An alanine at the end of a helix sits at the centre of the site considered here, on an ABM domain-containing protein from Pseudomonadota. The binder is a 119-residue nanobody, and numbering runs sequentially along each chain. All structures and changes in binding are computed, not measured.

Target sequence: MKPVVRVSILRCAPEHFAELRQMAAEADSVLRPGIEAMDGLLSFYFGADEATSSLTNVSLWTSLEAAKQLDTFQPMLDLGKPFIAKGATFERPIMNYATLWQLKGSASFDEAAS

Starting nanobody: EVQLVESGGGLVQPGGSLTLSCAASGFTFSDYTMAWYRQAPGKKRELVAGIDDGGDTFYMDSVKGRFTISRDNAKNSVYLQMNSLRAEDTAVYYCAAIRRLGGRSIKYWGQGTLVTVSS

Modelled complex:
């Protein structure tokens, strides 16, 4: 009954980070329609950290089975190839964490409501 | 009223081909991502393929290279061309229309069409 947190981390040399960050930002249009179509998706994040020259994909799913849909989603599989070709490395294994506890924050991205 | 009506299912031999169609009404078709899902007996429904409002397509790896999704916005229709069919493709196939508005997801479903791949 508790959500699953899926985490994938990609690291690269600092001189390649800006290009790989841009590739990840541009992946939005390629990935979004299919990921939004997956049953069991609760949240999805693709982020970047310049200090560590790393990119991360973090997503929250209703179950482990739901999270594993990303493992067979062809656009995600296709996306990994050009990253590797530009010298990035994926941390393995891809981690799927059972949630021990969670809370809903009150900070306001949607403060403009009302 | 929103309606999605699938057609084109049937019995086909392994290695054969079949085209599914989905006719939509009751919403602005061109604003929606259209997708096909399937449900085999005793299994959960799974995503197969989709096509977004800009015409860009996506597939699950089990069908990539064998299935092709397309849409015709003038006819409010989406199609799934299925080639090189296998026994494991046997399922009820469902059309869905998907749109995200303001952080909410809207999804409509068809009633399904049966595809049986049998020798």
């Amino acid at each position: 009954m508790k959500p699953v947190v899926r985490v994938s981390i990609l690291r690269c040399a600092p001189e390649h980070f800006a290009e790989l960050r841009q590739m990840a930002a541009e992946a939005d249009s390629v990935l979004r329609p299919g990921i939004e179509a997956m049953d069991g998706l609760l949240s999805f994040y693709f982020g970047a950290d310049e200090a560590t020259s790393s990119l991360t994909n973090v997503s929250l799913w209703t179950s482990l089975e739901a999270a594993k849909q990303l493992d067979t989603f062809q656009p995600m599989l296709d996306l990994g190839k050009p990253f590797i070709a530009k010298g990035a490395t994926f941390e393995r294994p891809i981690m799927n964490y059972a949630t021990l506890w969670q809370l809903k924050g009150s900070a306001s991205f949607d403060e403009a409501a009302s | 009223e929103v309606q999605l009506v699938e057609s084109g299912g049937g019995l086909v031999q392994p290695g054969g081909s079949l085209t599914l169609s989905c006719a939509a009404s009751g919403f602005t078709f061109s604003d929606y991502t259209m997708a096909w899902y399937r449900q085999a007996p005793g299994k959960k429904r799974e995503l197969v393929a989709g096509i977004d409002d800009g015409g860009d397509t996506f597939y699950m790896d089990s069908v990539k290279g064998r299935f092709t999704i397309s849409r015709d916005n003038a006819k409010n229709s989406v199609y799934l061309q299925m080639n090189s069919l296998r026994a494991e493709d046997t399922a009820v196939y469902y059309c869905a229309a998907i749109r995200r508005l303001g952080g909410r997801s809207i999804k409509y479903w068809g009633q399904g069409t049966l595809v049986t791949v049998s020798s």

In the starting model, that alanine, target A37, is surrounded by binder Y37, L47, F58 and I98. Binder F58 also covers target P33, G34, F73 and P75, and binder Y59 and D61 form backbone hydrogen bonds with target Q74 and T72. The target's acidic residues take part in salt bridges: E36 with binder R100, D39 with binder R45 and K107, and E65 with binder K44. Each variant is made from, and compared with, the current lead, initially this starting design.

The binder bearing D52F, in CDR2, is predicted to underperform the current lead by a wide margin. The aspartate rests against target P33, whereas the phenylalanine variant cannot be placed with confidence. A bulky ring may not fit so close to the helix, and D52 stays.

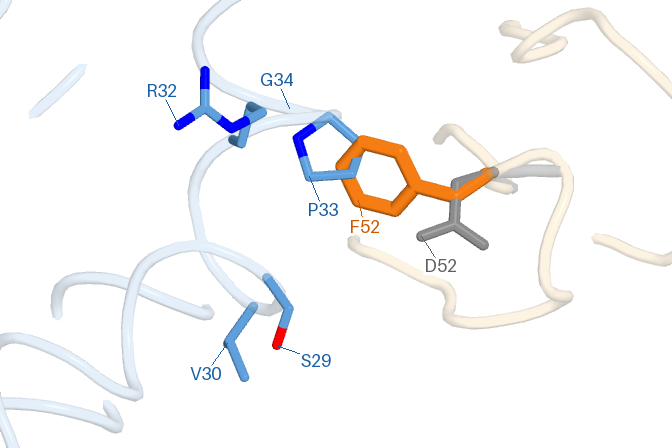
D52F is laid onto the earlier design's pose, with the old side chain in gray, the new one in orange and target S29, V30, R32, P33 and G34 in blue. Throughout, dashed lines are the polar contacts of just the one model drawn; the discussion ignores those that don't recur across predictions.

Predicted affinity after T33I, in CDR1, stands below that of the current lead. Binder T33 only grazes target P33, yet with isoleucine the model settles on no reliable binding mode. So slight a contact does not explain the loss, and the threonine is kept.

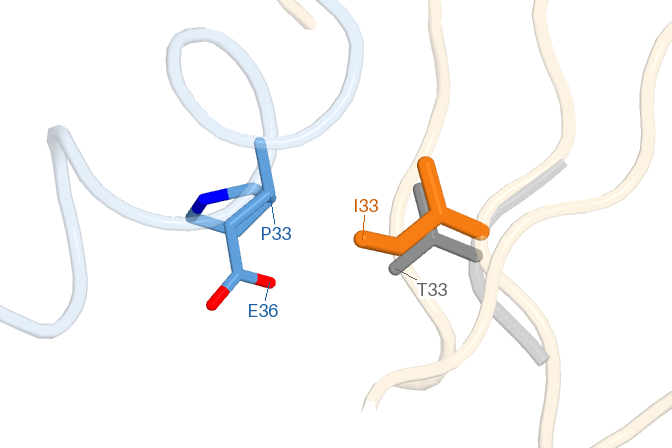
Binder mutation T33I is shown beside target P33 and E36.

In this model, D52W appears to leave the binder much worse at binding the target. The packing of D52 against target P33 gives way to an uncertain pose, as with phenylalanine. Both results suggest limited room, although loss of the negative charge could also contribute.

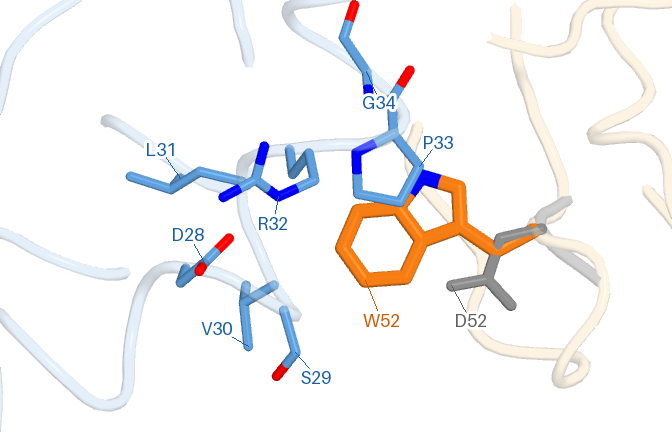
D52W is overlaid on the earlier pose, alongside target residues D28 to G34.

If S105R goes ahead, the current lead is expected to be outperformed. The CDR3 serine has no stable contact, but arginine hydrogen-bonds to the backbone of target E36 and M38 and forms a salt bridge with target D39. A long cationic side chain plausibly suits this helix end, where exposed carbonyls would lie next to a carboxylate. S105R is carried forward.

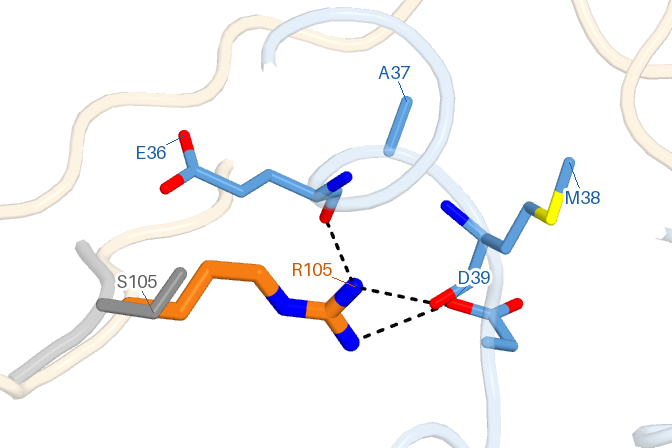
S105R is shown with target E36, A37, M38 and D39.

As for F58M, in CDR2, the binder ends up with far weaker predicted binding. The phenyl ring lies across target P33, G34, A37, F73 and P75, and the methionine variant yields no dependable pose. Hydrophobicity alone seems insufficient, perhaps because a flexible chain cannot reproduce a flat, rigid face.

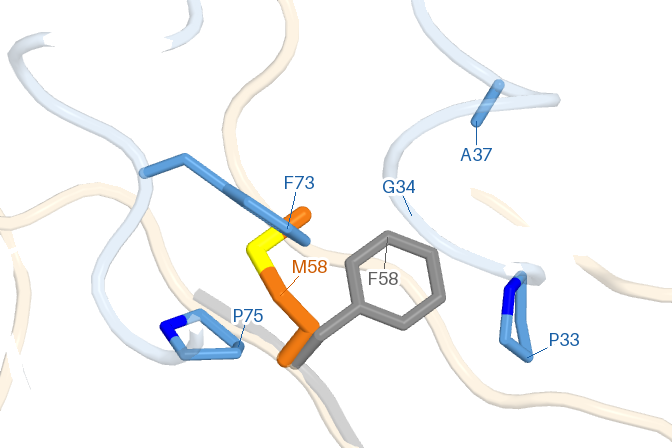
F58M is placed on the earlier pose among target P33, G34, A37, F73 and P75.

The computed verdict on F58Y is that binding worsens greatly. Tyrosine adds only a hydroxyl to the ring that spans the target's P33 and F73 segments, yet the complex is no longer modelled with confidence. This nonpolar patch may offer the hydroxyl neither space nor a partner, and F58 is retained.

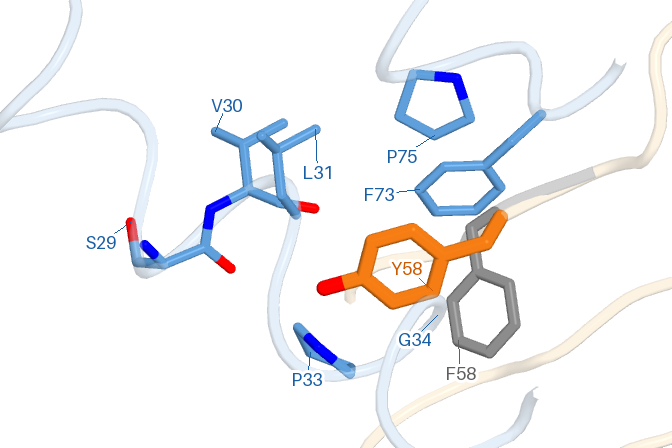
F58Y is superimposed on the earlier pose, near target residues including V30, P33, G34, F73 and P75.

The binder bearing Y59N, in CDR2, is predicted to outperform the current lead. Both residues make the same backbone-to-backbone hydrogen bond with target Q74. Elsewhere, binder K64 comes close to target K81, a pairing of like charges that would ordinarily be unfavorable. The contacts do not account for the gain, but Y59N joins S105R in the lead.

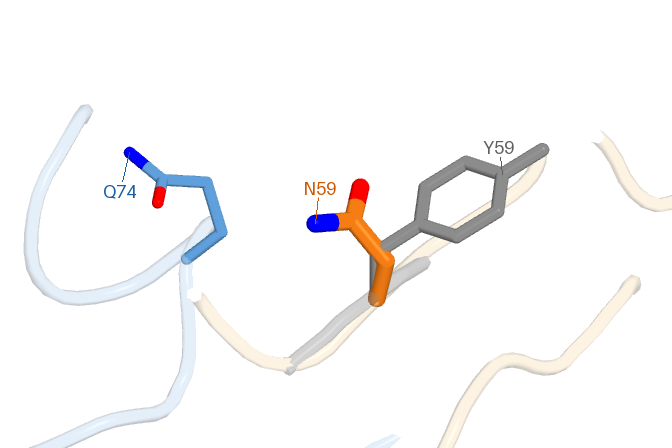
Y59N is shown next to target Q74.

Modelled affinity after T33D stands far below that of the current lead. The threonine's faint contact with target P33 is replaced by an unresolved binding mode. Repulsion from nearby target E36 is conceivable, but uncharged isoleucine also fares poorly, so threonine itself may help to shape this part of the binder.

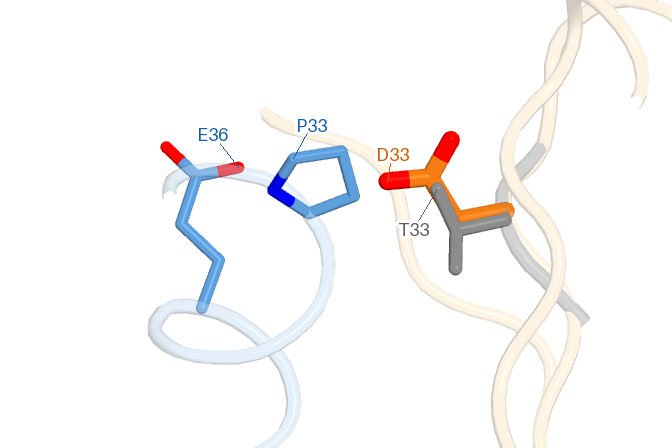
Binder mutation T33D is laid onto the earlier pose beside target P33 and E36.

In this model, K107M appears to make the nanobody a much poorer binder. In the current lead, this CDR3 lysine hydrogen-bonds to the backbone of target A37 and pairs with target D39. Methionine has similar reach but holds no lasting contact, which points to the charged amino group as the useful feature.

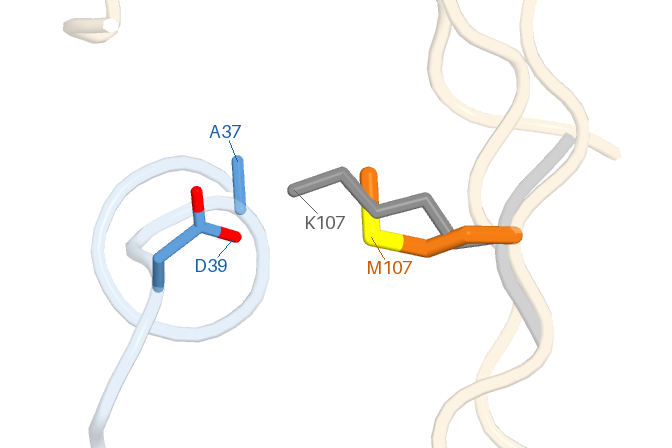
K107M is shown with target A37 and D39.

If R105Y is introduced, the current lead is expected to remain by far the better binder. Tyrosine keeps a hydrogen bond to the backbone of target E36 and leans on that residue, but gives up the bond to target M38 and the salt bridge with target D39. The added packing apparently cannot replace the charge and hydrogen bonding of a guanidinium group.

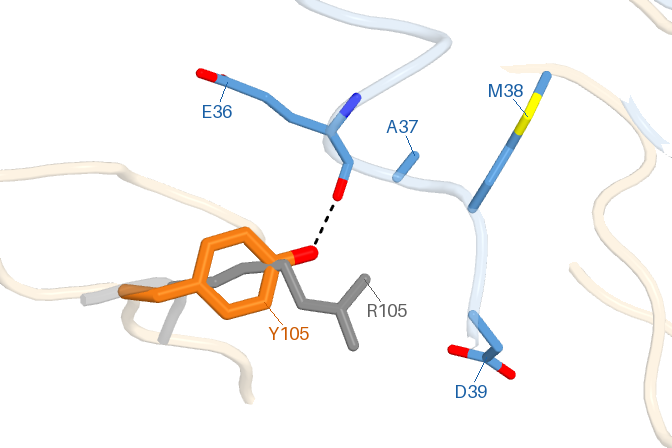
R105Y is shown against target residues E36 to D39.

As for N59W, the binder is predicted to bind about as well as before. The backbone hydrogen bond with target Q74 persists, and the indole adds packing against that residue without evident benefit. Because tryptophan matches asparagine, the earlier gain over tyrosine is unlikely to reflect smaller size alone. N59 stays in the lead.

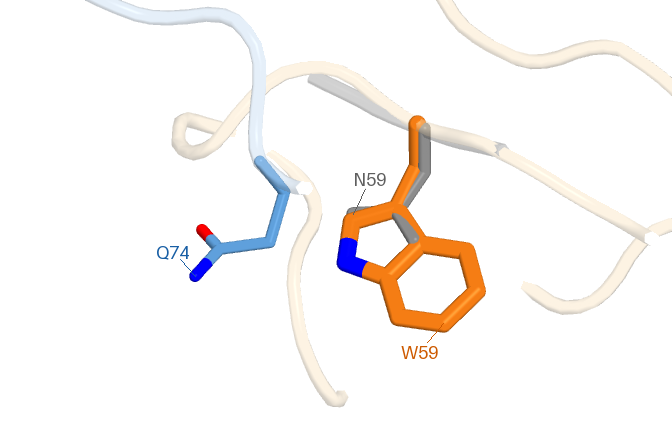
N59W is shown beside target Q74.

The computed verdict on K107V is a large loss of binding. Valine keeps neither the lysine's hydrogen bond to target A37 nor its salt bridge with target D39, and binder R105 also loses its bond to the backbone of target M38. As with methionine, a nonpolar side chain seems ill suited to this polar spot.

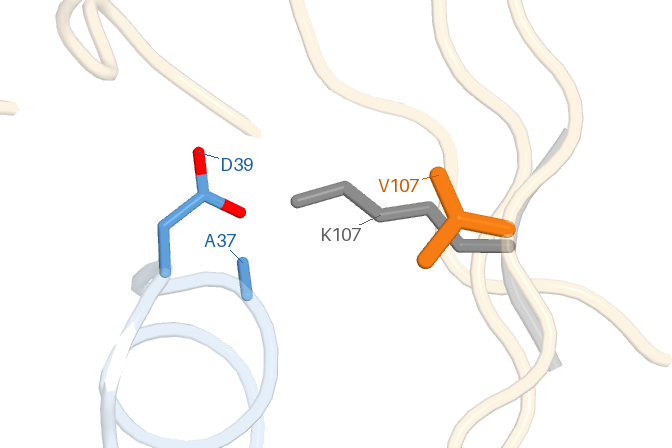
K107V is shown near target A37 and D39.

The binder bearing K107R outperforms the current lead in the prediction. Arginine preserves the hydrogen bond to the target A37 backbone and the salt bridge with target D39, while binder K44 ceases to pack against target E65. No new contact explains the improvement, though the broader guanidinium group may make the same interactions with better geometry. K107R is adopted alongside Y59N+S105R.

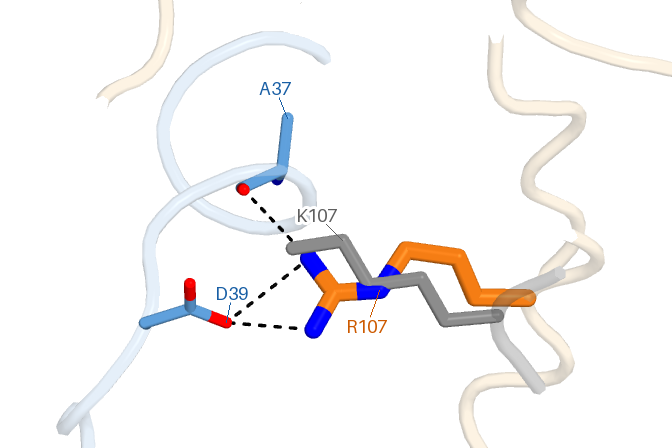
K107R is shown together with target A37 and D39.

Predicted affinity after F58R falls far below that of the current lead. The ring's packing across the target, from P33 and A37 to F73 and P75, gives way to a complex with no trustworthy pose. Burying a charge on so nonpolar a surface is probably costly, on top of losing the ring's fit.

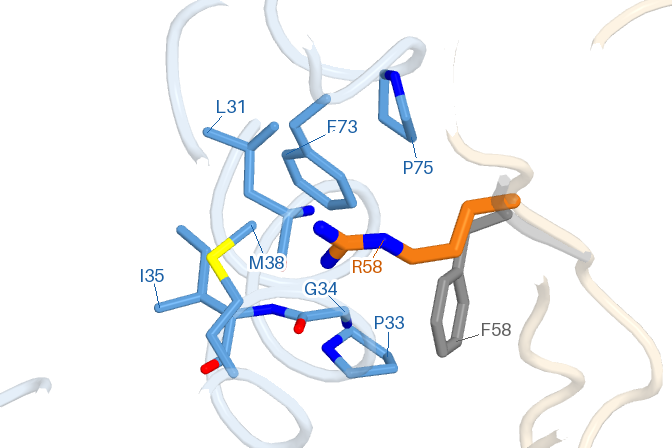
F58R is overlaid on the earlier pose, with target residues including P33, G34, M38, F73 and P75.

In this model, T33W appears to leave the binder far less able to bind the target. Where threonine merely brushes target P33, tryptophan packs against target P33 and E36, but binder Y37 and F58 both lose their packing on target A37. The large ring may gain contact at the edge by disturbing the centre, and T33 remains.

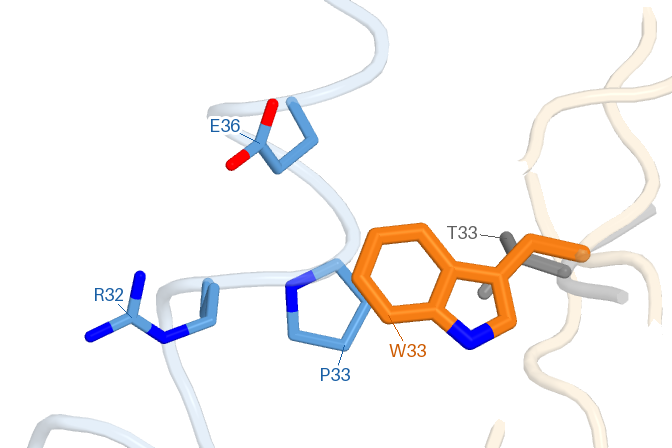
Binder mutation T33W is shown with target R32, P33 and E36.

If I98L is made in CDR3, the current lead is expected to stay the better binder. Leucine still touches target A37, as isoleucine does, but binder R105 loses its hydrogen bond to the backbone of target M38. Moving the branch point of the side chain may shift the loop enough to affect that bond.

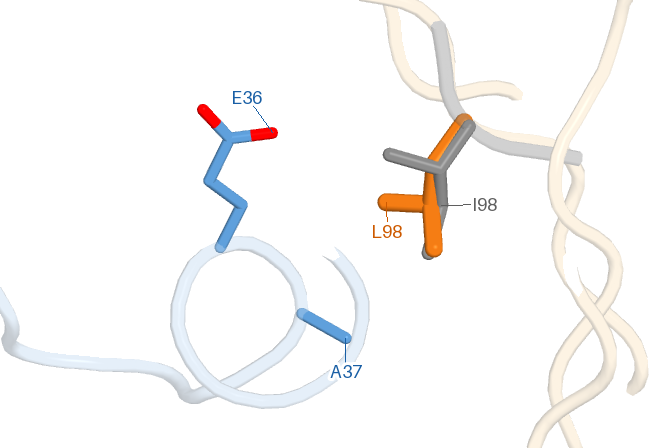
I98L is shown next to target E36 and A37.

As for R107Y, the binder ends up binding much more weakly in the model. Arginine engages the target's A37 backbone and D39 carboxylate, whereas the tyrosine variant has no well-defined placement. Taken with methionine and valine, this suggests that the position needs a positive charge, for which a hydroxyl is no substitute.

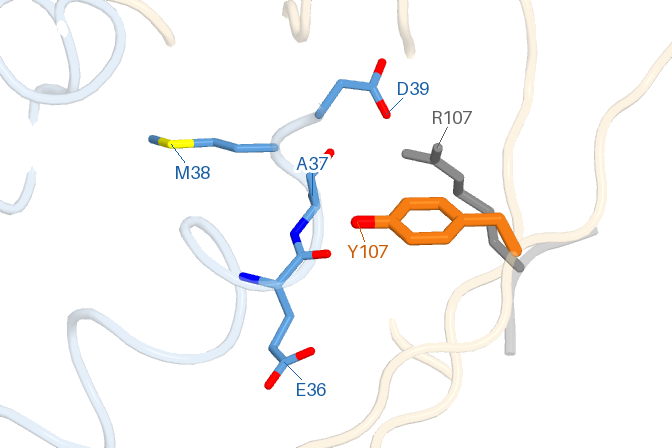
R107Y is placed on the earlier pose beside target E36, A37, M38 and D39.

The computed verdict on F58D is that binding is much worse. The phenylalanine's broad contact with target P33, G34, A37, F73 and P75 has no confidently modelled replacement. A short, charged side chain would presumably leave much of the patch uncovered and be hard to desolvate, and F58 is kept.

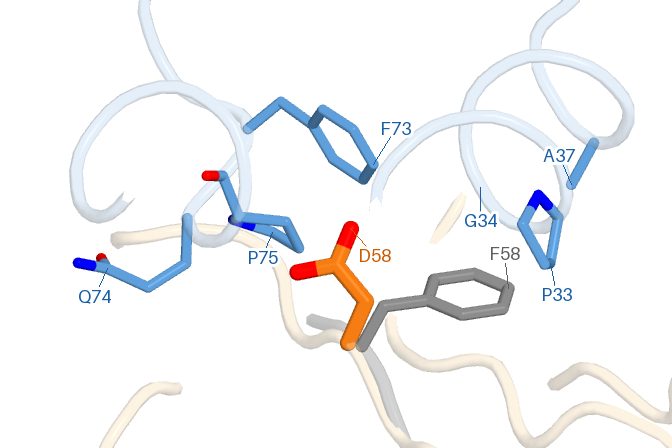
F58D is superimposed on the earlier pose among target P33, G34, A37, F73, Q74 and P75.

The best design of the series is Y59N+S105R+K107R. Its interface is modelled with confidence, and it is predicted to bind far better than the starting nanobody.

Final sequence: EVQLVESGGGLVQPGGSLTLSCAASGFTFSDYTMAWYRQAPGKKRELVAGIDDGGDTFNMDSVKGRFTISRDNAKNSVYLQMNSLRAEDTAVYYCAAIRRLGGRRIRYWGQGTLVTVSS

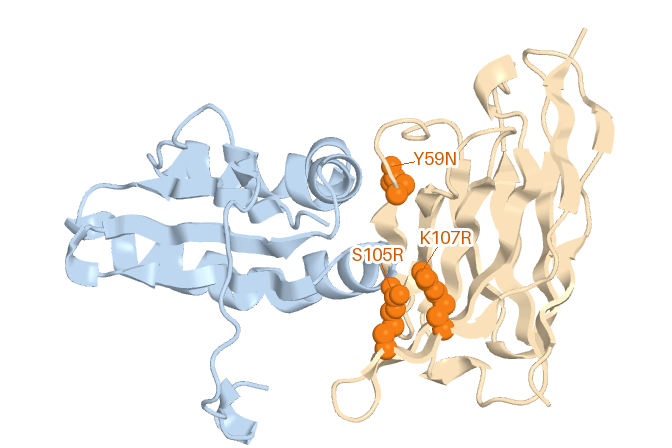
The whole final complex is shown with the target in pale blue, the binder in pale orange and the side chains changed by Y59N+S105R+K107R as orange spheres.

The predictions favor a binder with a closely fitted nonpolar centre. Binder Y37, L47, F58 and I98 enclose target A37, and F58 extends over target P33, G34, F73 and P75. Phenylalanine is strongly preferred there to methionine, tyrosine, arginine or aspartate, and isoleucine is preferred to leucine at binder position 98. Beside target P33, the small polar binder residues T33 and D52 are best left alone, since large aromatics are strongly disfavored at both and neither isoleucine nor aspartate can stand in for the threonine.

Around target E36 to D39, the predictions favor long, positively charged hydrogen-bond donors in CDR3. In the final model, binder R100 pairs with target E36, binder R105 bonds to the backbone of target E36 and M38, and binder R107 bonds to the backbone of target A37. The salt bridge to target D39 comes from binder R107, and those made earlier by binder R45 and R105 are no longer seen. Arginine ranks highest among the residues tried at binder positions 105 and 107, and the uncharged alternatives are to be avoided.

Along target T72 and Q74, binder positions 61 and 59 hydrogen-bond through their backbones, and position 59 accepts asparagine or tryptophan about equally. Extra packing from a large ring brings no predicted gain at binder positions 33, 59 or 105. The models favor keeping the fit around target A37 intact and presenting arginines to the acidic helix end beside it.